A proline in a loop, just ahead of a helix bearing serine, threonine and several greasy side chains, marked the binding site on the target, a DUF86 domain-containing protein. The binder was a 76-residue minibinder. All structures were computed, and every statement about binding came from a prediction rather than a measurement.

Target sequence: MRSEQERLDDILQAIIRIKQYTAKHIFERDKLTQDGILYQLLIIGEAVRSLPSDFREKYAYIPWTSIIGMRNILIHEYFAINIEIVWGVVAQKLPELSDNIKKILKQIS

Starting binder sequence: MDEARRVFLEARRELTRAARRRSRDKPPGKRINVYLRLMYNEMDLGSVYSRVRNPSRAPRLIRRLASRARREIEDL

Predicted complex (target, then binder):
Amino acid sequence: MRSEQERLDDILQAIIRIKQYTAKHIFERDKLTQDGILYQLLIIGEAVRSLPSDFREKYAYIPWTSIIGMRNILIHEYFAINIEIVWGVVAQKLPELSDNIKKILKQIS
Amino acid sequence: MDEARRVFLEARRELTRAARRRSRDKPPGKRINVYLRLMYNEMDLGSVYSRVRNPSRAPRLIRRLASRARREIEDL
Repeated sequence: MRSEQERLDDILQAIIRIKQYTAKHIFERDKLTQDGILYQLLIIGEAVRSLPSDFREKYAYIPWTSIIGMRNILIHEYFAINIEIVWGVVAQKLPELSDNIKKILKQIS
Repeated sequence: MDEARRVFLEARRELTRAARRRSRDKPPGKRINVYLRLMYNEMDLGSVYSRVRNPSRAPRLIRRLASRARREIEDL
């Protein structure tokens, strides 16, 4: 079963889409761009939640639990979210997550 | 490095518990800030854990960072 590879690929694709949204919309804080980014964060959280718990324990240095927690909050409190905090995650943490996911994909291939 | 892994995993669980408690005290919309801060601190801990070159010092470093991170979460 290559379910883990597919979930990790889903994470990488979502990060790529977020980067594309932010790179093409200089100075844009419009609602459409914000909703697109939030949706991709939901996709990331869902992919993480779908990973087996023993797989997540093997790669414990990745913040799986906080990513799932983020997804759970996004689902229930979508319209109350402070987008500036989301921008901080996008700028400062998603690149590191992407690099770590790529390393895992090399190890399991 | 079994002690470093055990200390790291326990620290992560403790931070998660602190974040869950703190999140419950927050109004809607403010709860995401707790989990973003948790994610930030978990990545910092993971970076230390994965890059430790002196295994005998790893548990102490992880505990120090985790204590600081827990206080940061609790003070949100």

In the starting model, the binder's first helix lay beside target E57, A60 and Y61, while its second ran across target P63, S66, M70 and I73 and reached I85 and K93. Each design was made from, and compared with, the best one so far, called the parent sequence. Changed positions always belong to the binder.

The first design combined K to R at position 30, R to E at position 31 and L to Q at position 38, and was a poorer predicted binder. No reliable pose emerged. Binder R31 had formed a salt bridge with target E77, so charge repulsion was a plausible cause, though the changes were not separated.

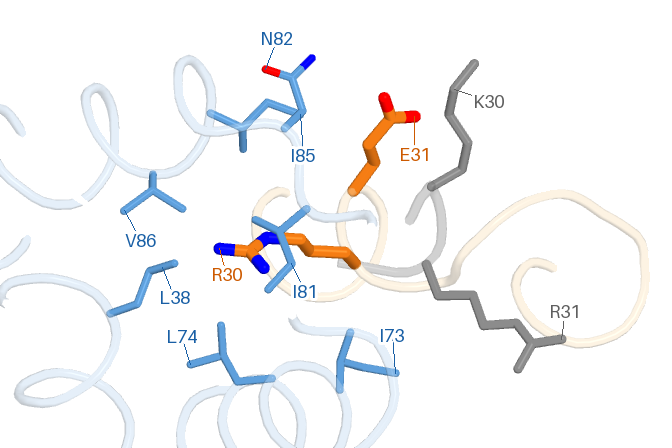
R31E and K30R overlaid on the parent's pose near target I73, I81 and I85, with old side chains gray, new ones orange and target residues blue. The close-ups each come from a single predicted structure, whose polar contacts are dashed; the discussion ignores those that don't recur across predictions.

Changing N to D at position 33 left predicted binding about the same. The aspartate only grazed target I85, where asparagine had packed, suggesting that this contact mattered little. The parent sequence stayed.

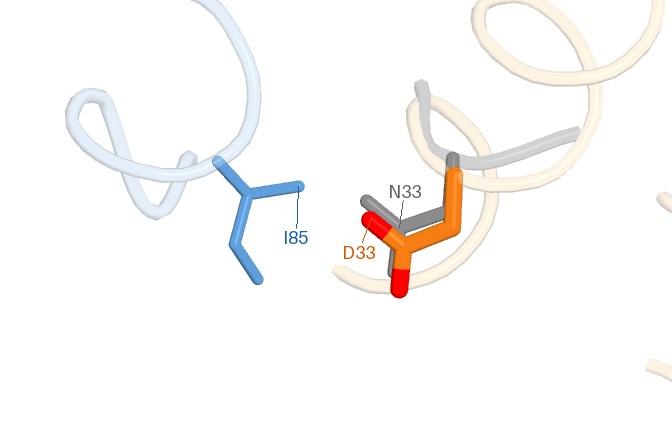
N33D beside target I85.

M to W at position 39 was predicted to strengthen binding greatly. Methionine had touched target P63 and I67; tryptophan also reached S66, M70 and K93, and its backbone hydrogen-bonded to S66. The broad ring probably filled this largely nonpolar surface better, and binder E42 gained hydrogen bonds to target W64 and T65. This became the parent sequence.

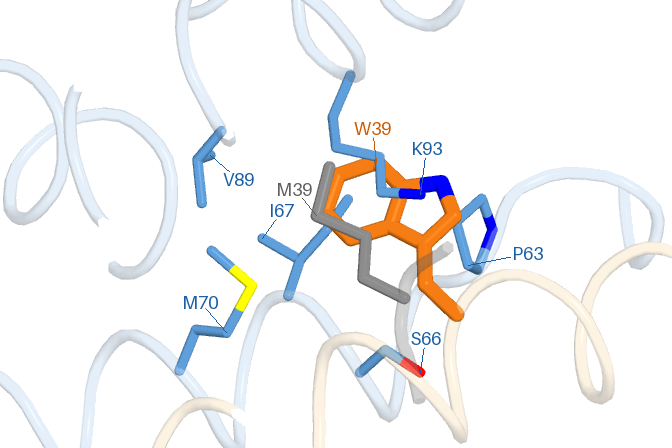
M39W among target P63, S66, I67, M70 and K93.

With L to A at position 9, P to L at position 28 and L to I at position 36, predicted binding was weaker. The isoleucine still met target V89 and the new leucine rested on E77, but the alanine made no stable contact. Binder R5 lost a salt bridge to target E57 and binder E42 lost some hydrogen bonds; no single change could be blamed.

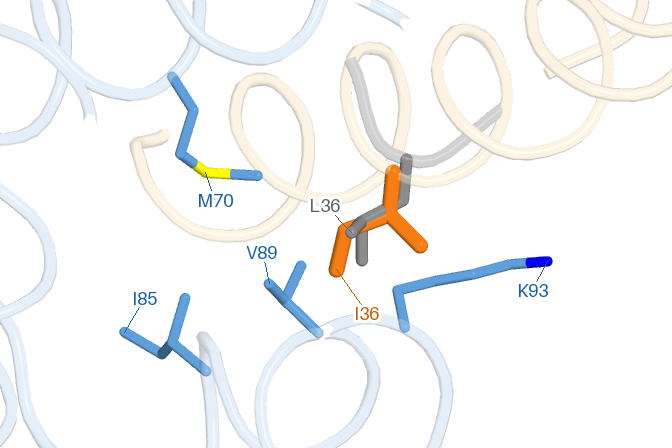
L36I near target M70, I85, V89 and K93.

P to K at position 28 together with I to L at position 32 gave a better predicted binder. The loop lysine lay against target E77, which proline had only brushed, and leucine added I73 to the existing contacts with target M70 and I85. Either charge complementarity or a snugger hydrophobic fit could have helped. Both changes were carried forward.

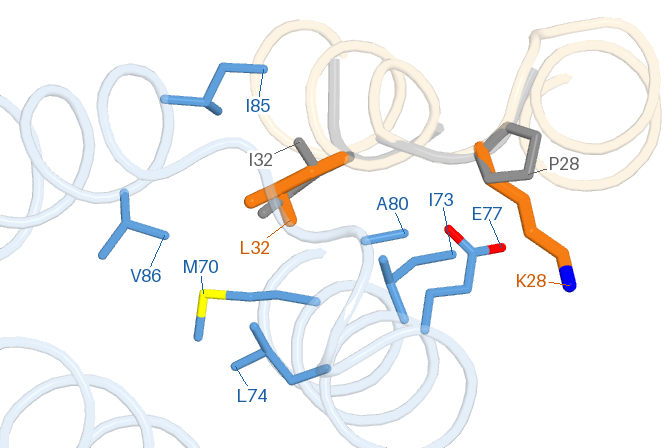
I32L and P28K near target M70, I73, E77 and I85.

A design with N to D at position 33, W to L at position 39 and S to R at position 50 was expected to be a much weaker binder. The pose shifted, and leucine kept target P63 and S66 but gave up I67, K93 and L97. The arginine hydrogen-bonded to target N100 but sat near the similarly charged K103. Losing the ring was a likely cause, given the earlier result at position 39.

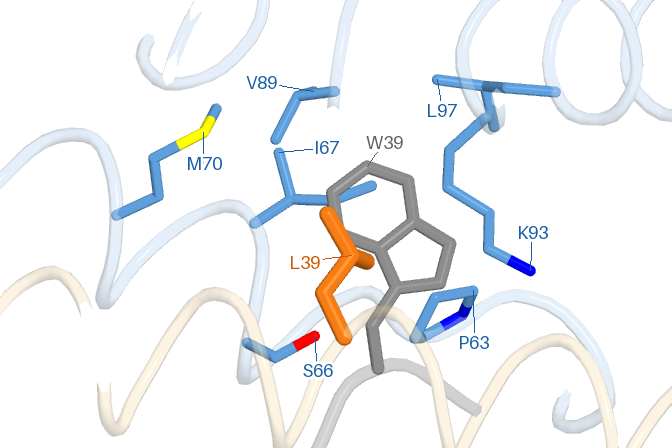
W39L among target P63, S66, I67, K93 and L97.

Pairing N to D at position 33 with Y to W at position 35 was predicted to impair binding. Tryptophan covered target G69 and I73 just as tyrosine had, while aspartate loosened against I85. Farther along the helix, binder L36 and Y40 lost contacts with target K93, so the larger ring may have altered how the helix sat.

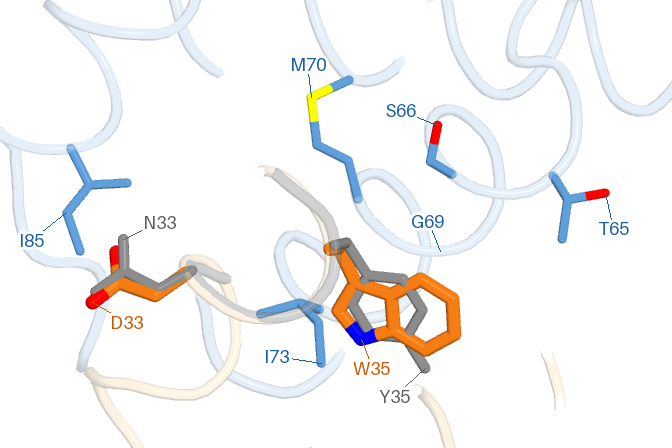
Y35W and N33D near target G69, I73 and I85.

L to F at position 9 produced a poorer predicted binder. Phenylalanine pressed against target E57, which leucine had scarcely reached, while binder R5 stopped packing there. A nonpolar ring presumably offered little to a carboxylate.

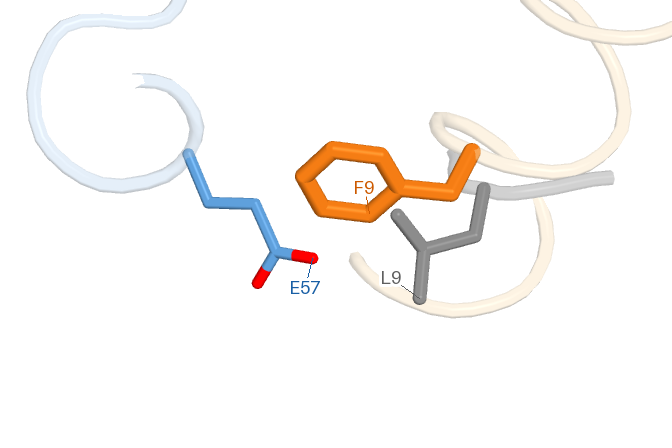
L9F beside target E57.

Predicted binding was far weaker with R to K at position 31 and E to D at position 42. The complex could not be modelled with confidence. Both changes preserved charge but shortened the side chain, so reach may have mattered: R31 had paired with target E77, and E42 had hydrogen-bonded to the backbone of target W64, T65 and S66.

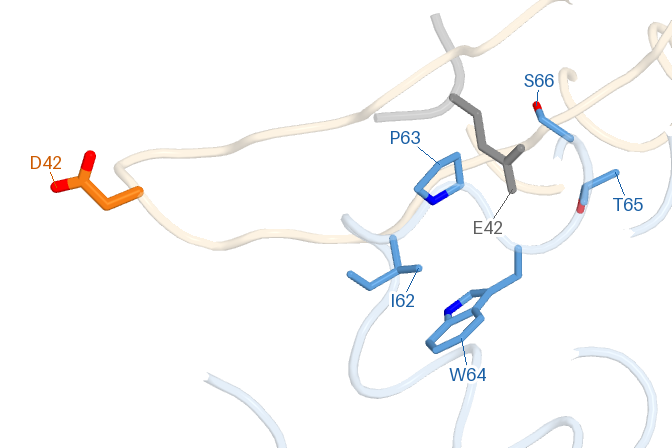
E42D overlaid on the parent's pose near target P63, W64, T65 and S66.

Combining L to R at position 9, N to D at position 33 and Y to W at position 35 was predicted to improve binding. Arginine formed a salt bridge with target E57, while the other two kept their positions' contacts with I85, G69 and I73. Because that pair alone had fared worse on the same parent sequence, the arginine made the difference, probably through its charge. All three changes entered the parent sequence.

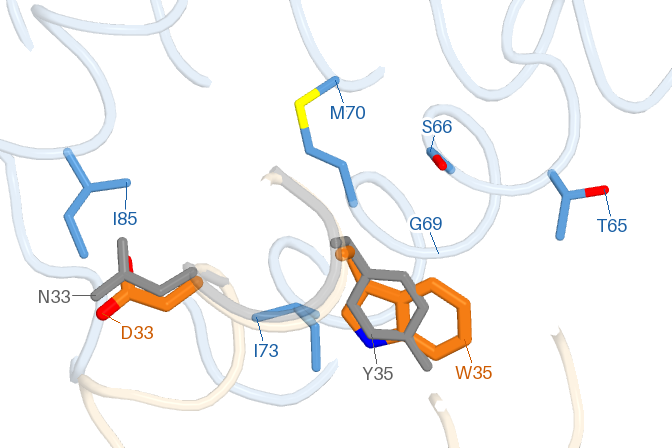
Y35W and N33D near target G69, M70, I73 and I85.

L to V at position 32 made a much poorer predicted binder. Valine touched target I73 and I81 but lost M70 and I85, and binder W39 lost contact with target S66. The shorter side chain apparently could not span this hydrophobic patch.

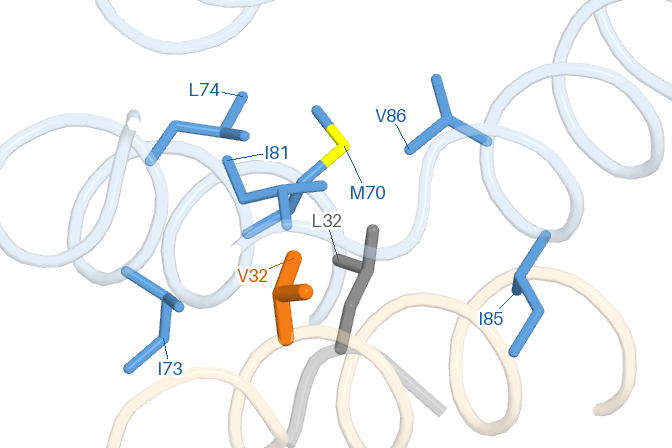
L32V among target M70, I73, I81 and I85.

After Y to H at position 49, predicted binding was weaker. Tyrosine had leaned on target E57, whereas histidine merely skimmed A60. The smaller ring probably covered this edge less well, despite new hydrogen bonds elsewhere.

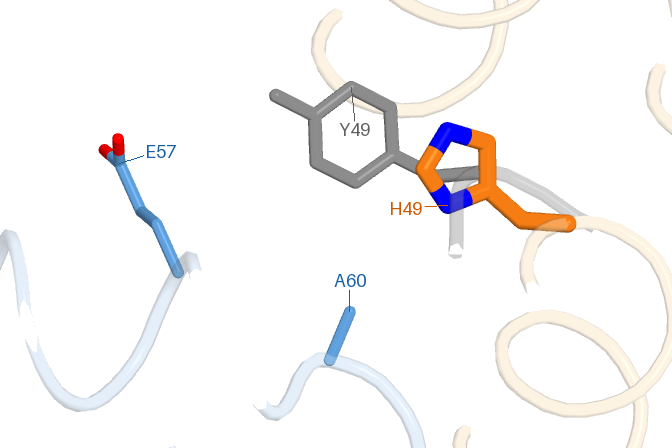
Y49H near target E57 and A60.

D to A at position 33, L to R at position 38 and G to Q at position 46 together were predicted to weaken binding severely. No trustworthy pose was found. L38 had lain lightly against target T65 and S66, and G46 against A60 and Y61, so longer side chains may have crowded the interface, though the cause remained uncertain.

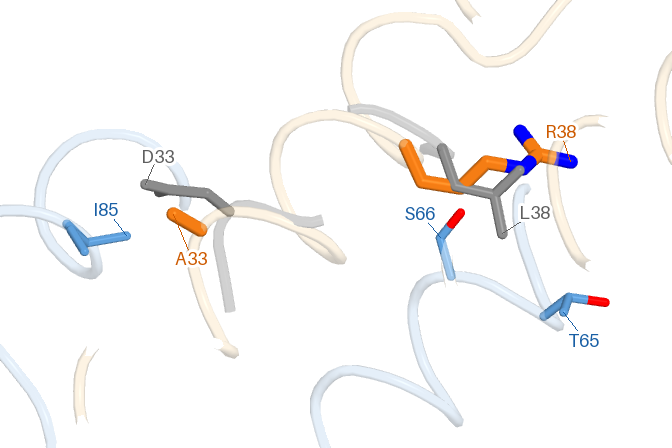
L38R and D33A near target T65, S66 and I85.

The design with S to M at position 23 was expected to be a far weaker binder. Both residues made only glancing contact with target I73, so the local contacts did not explain the result. At a distance, binder E42 lost hydrogen bonds to the backbone of target W64 and T65.

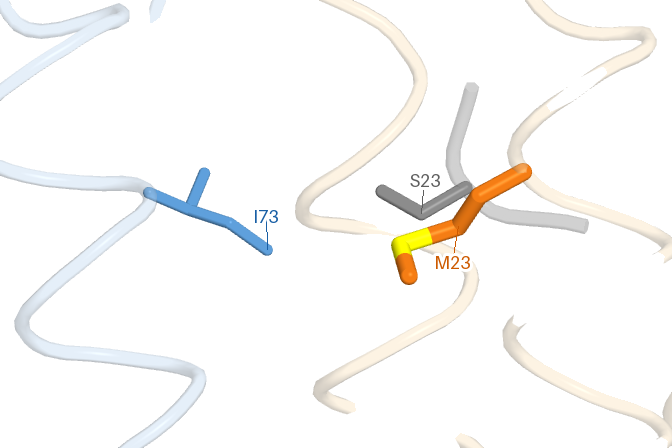
S23M beside target I73.

R to Q at position 31 was predicted to impair binding sharply. Neutral glutamine lay on target I73, and the salt bridge to E77 disappeared. Made alone, this change showed the arginine's importance to the prediction, probably as a long, positive partner for E77.

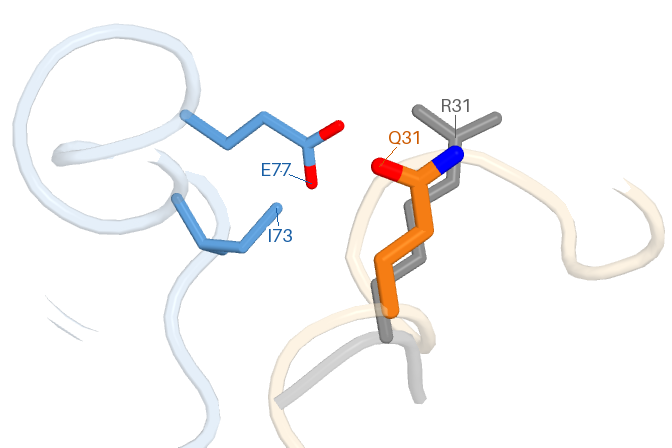
R31Q near target I73 and E77.

With E to L at position 42, predicted binding was much weaker. Leucine still touched target P63, but the hydrogen bonds to W64, T65 and S66 vanished. Backbone NH groups at the start of a helix lack partners within it and suit a carboxylate, a cap that leucine could not supply.

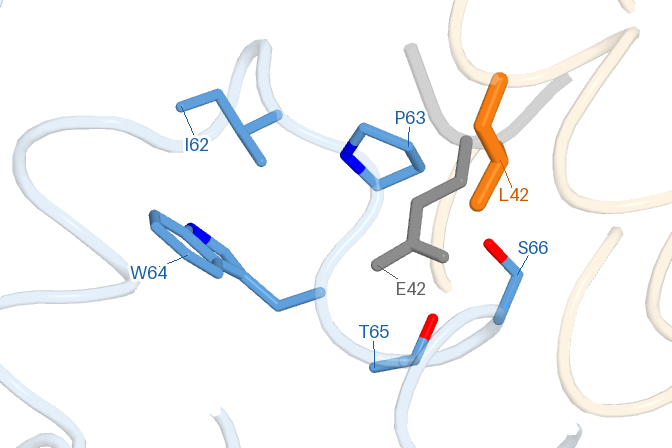
E42L near target P63, W64, T65 and S66.

F to W at position 8 yielded a better predicted binder. The larger ring kept target A60 and extended to E57, while binder R12 gained a salt bridge with E57 and binder R51 settled against target Y61. Fuller coverage of this edge probably helped, and the design became the parent sequence.

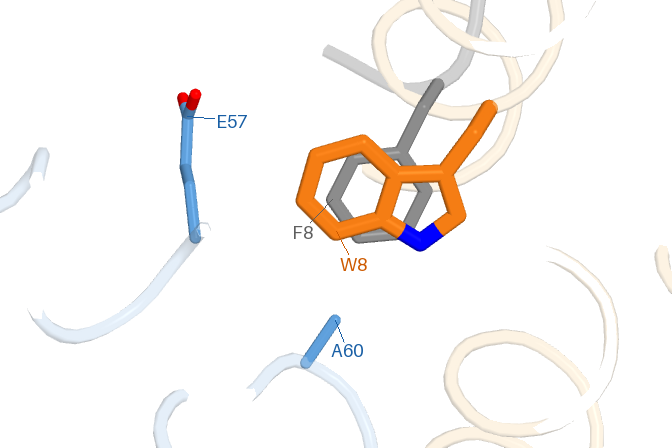
F8W beside target E57 and A60.

E to G at position 42 with V to H at position 52 gave a far poorer predicted binder. Position 52 had no lasting target contact before or after, whereas glycine gave up all the glutamate's contacts. As with leucine, the missing helix cap was the likely cause.

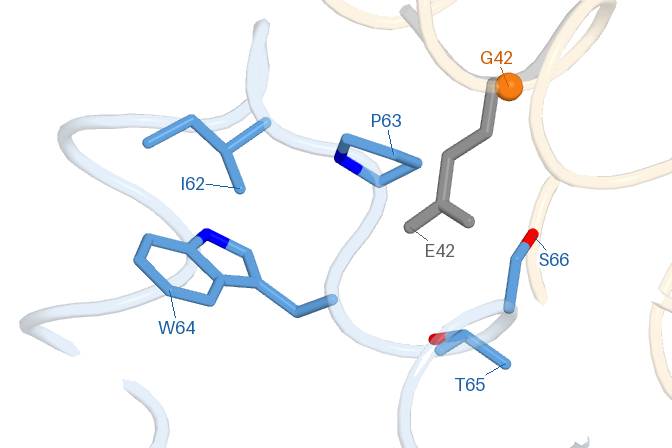
E42G near target P63, W64, T65 and S66.

The best design overall was therefore the one that introduced W8, and it also carried R9, K28, L32, D33, W35 and W39. Its interface was modelled with confidence, and its predicted binding was far stronger than the starting binder's.

Final binder sequence: MDEARRVWREARRELTRAARRRSRDKPKGKRLDVWLRLWYNEMDLGSVYSRVRNPSRAPRLIRRLASRARREIEDL

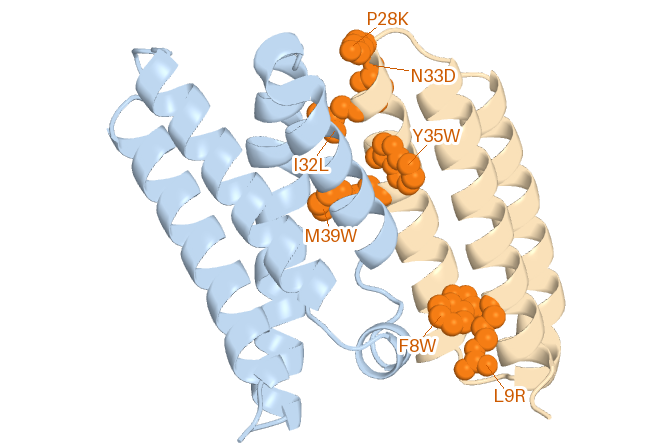
The final complex, with the target pale blue, the binder pale orange and side chains that differ from the start as orange spheres.

The predictions favored a binder with hydrophobic anchors and well-placed charges. At the center, they favored tryptophan at binder position 39 over target P63, I67 and K93, and glutamate at position 42 capping target W64 to S66. At one end, they favored leucine at position 32 across target M70, I73 and I85, with arginine at position 31 facing E77. At the other, around target E57 and A60, they favored arginine at position 9 and large aromatic rings at positions 8 and 49. D33 and W35 showed no benefit of their own, and K28 was never tested alone. The changes to avoid, by these predictions, were shrinking the anchors, removing or shortening the charged side chains at positions 31 and 42, and putting phenylalanine at position 9 or methionine at position 23.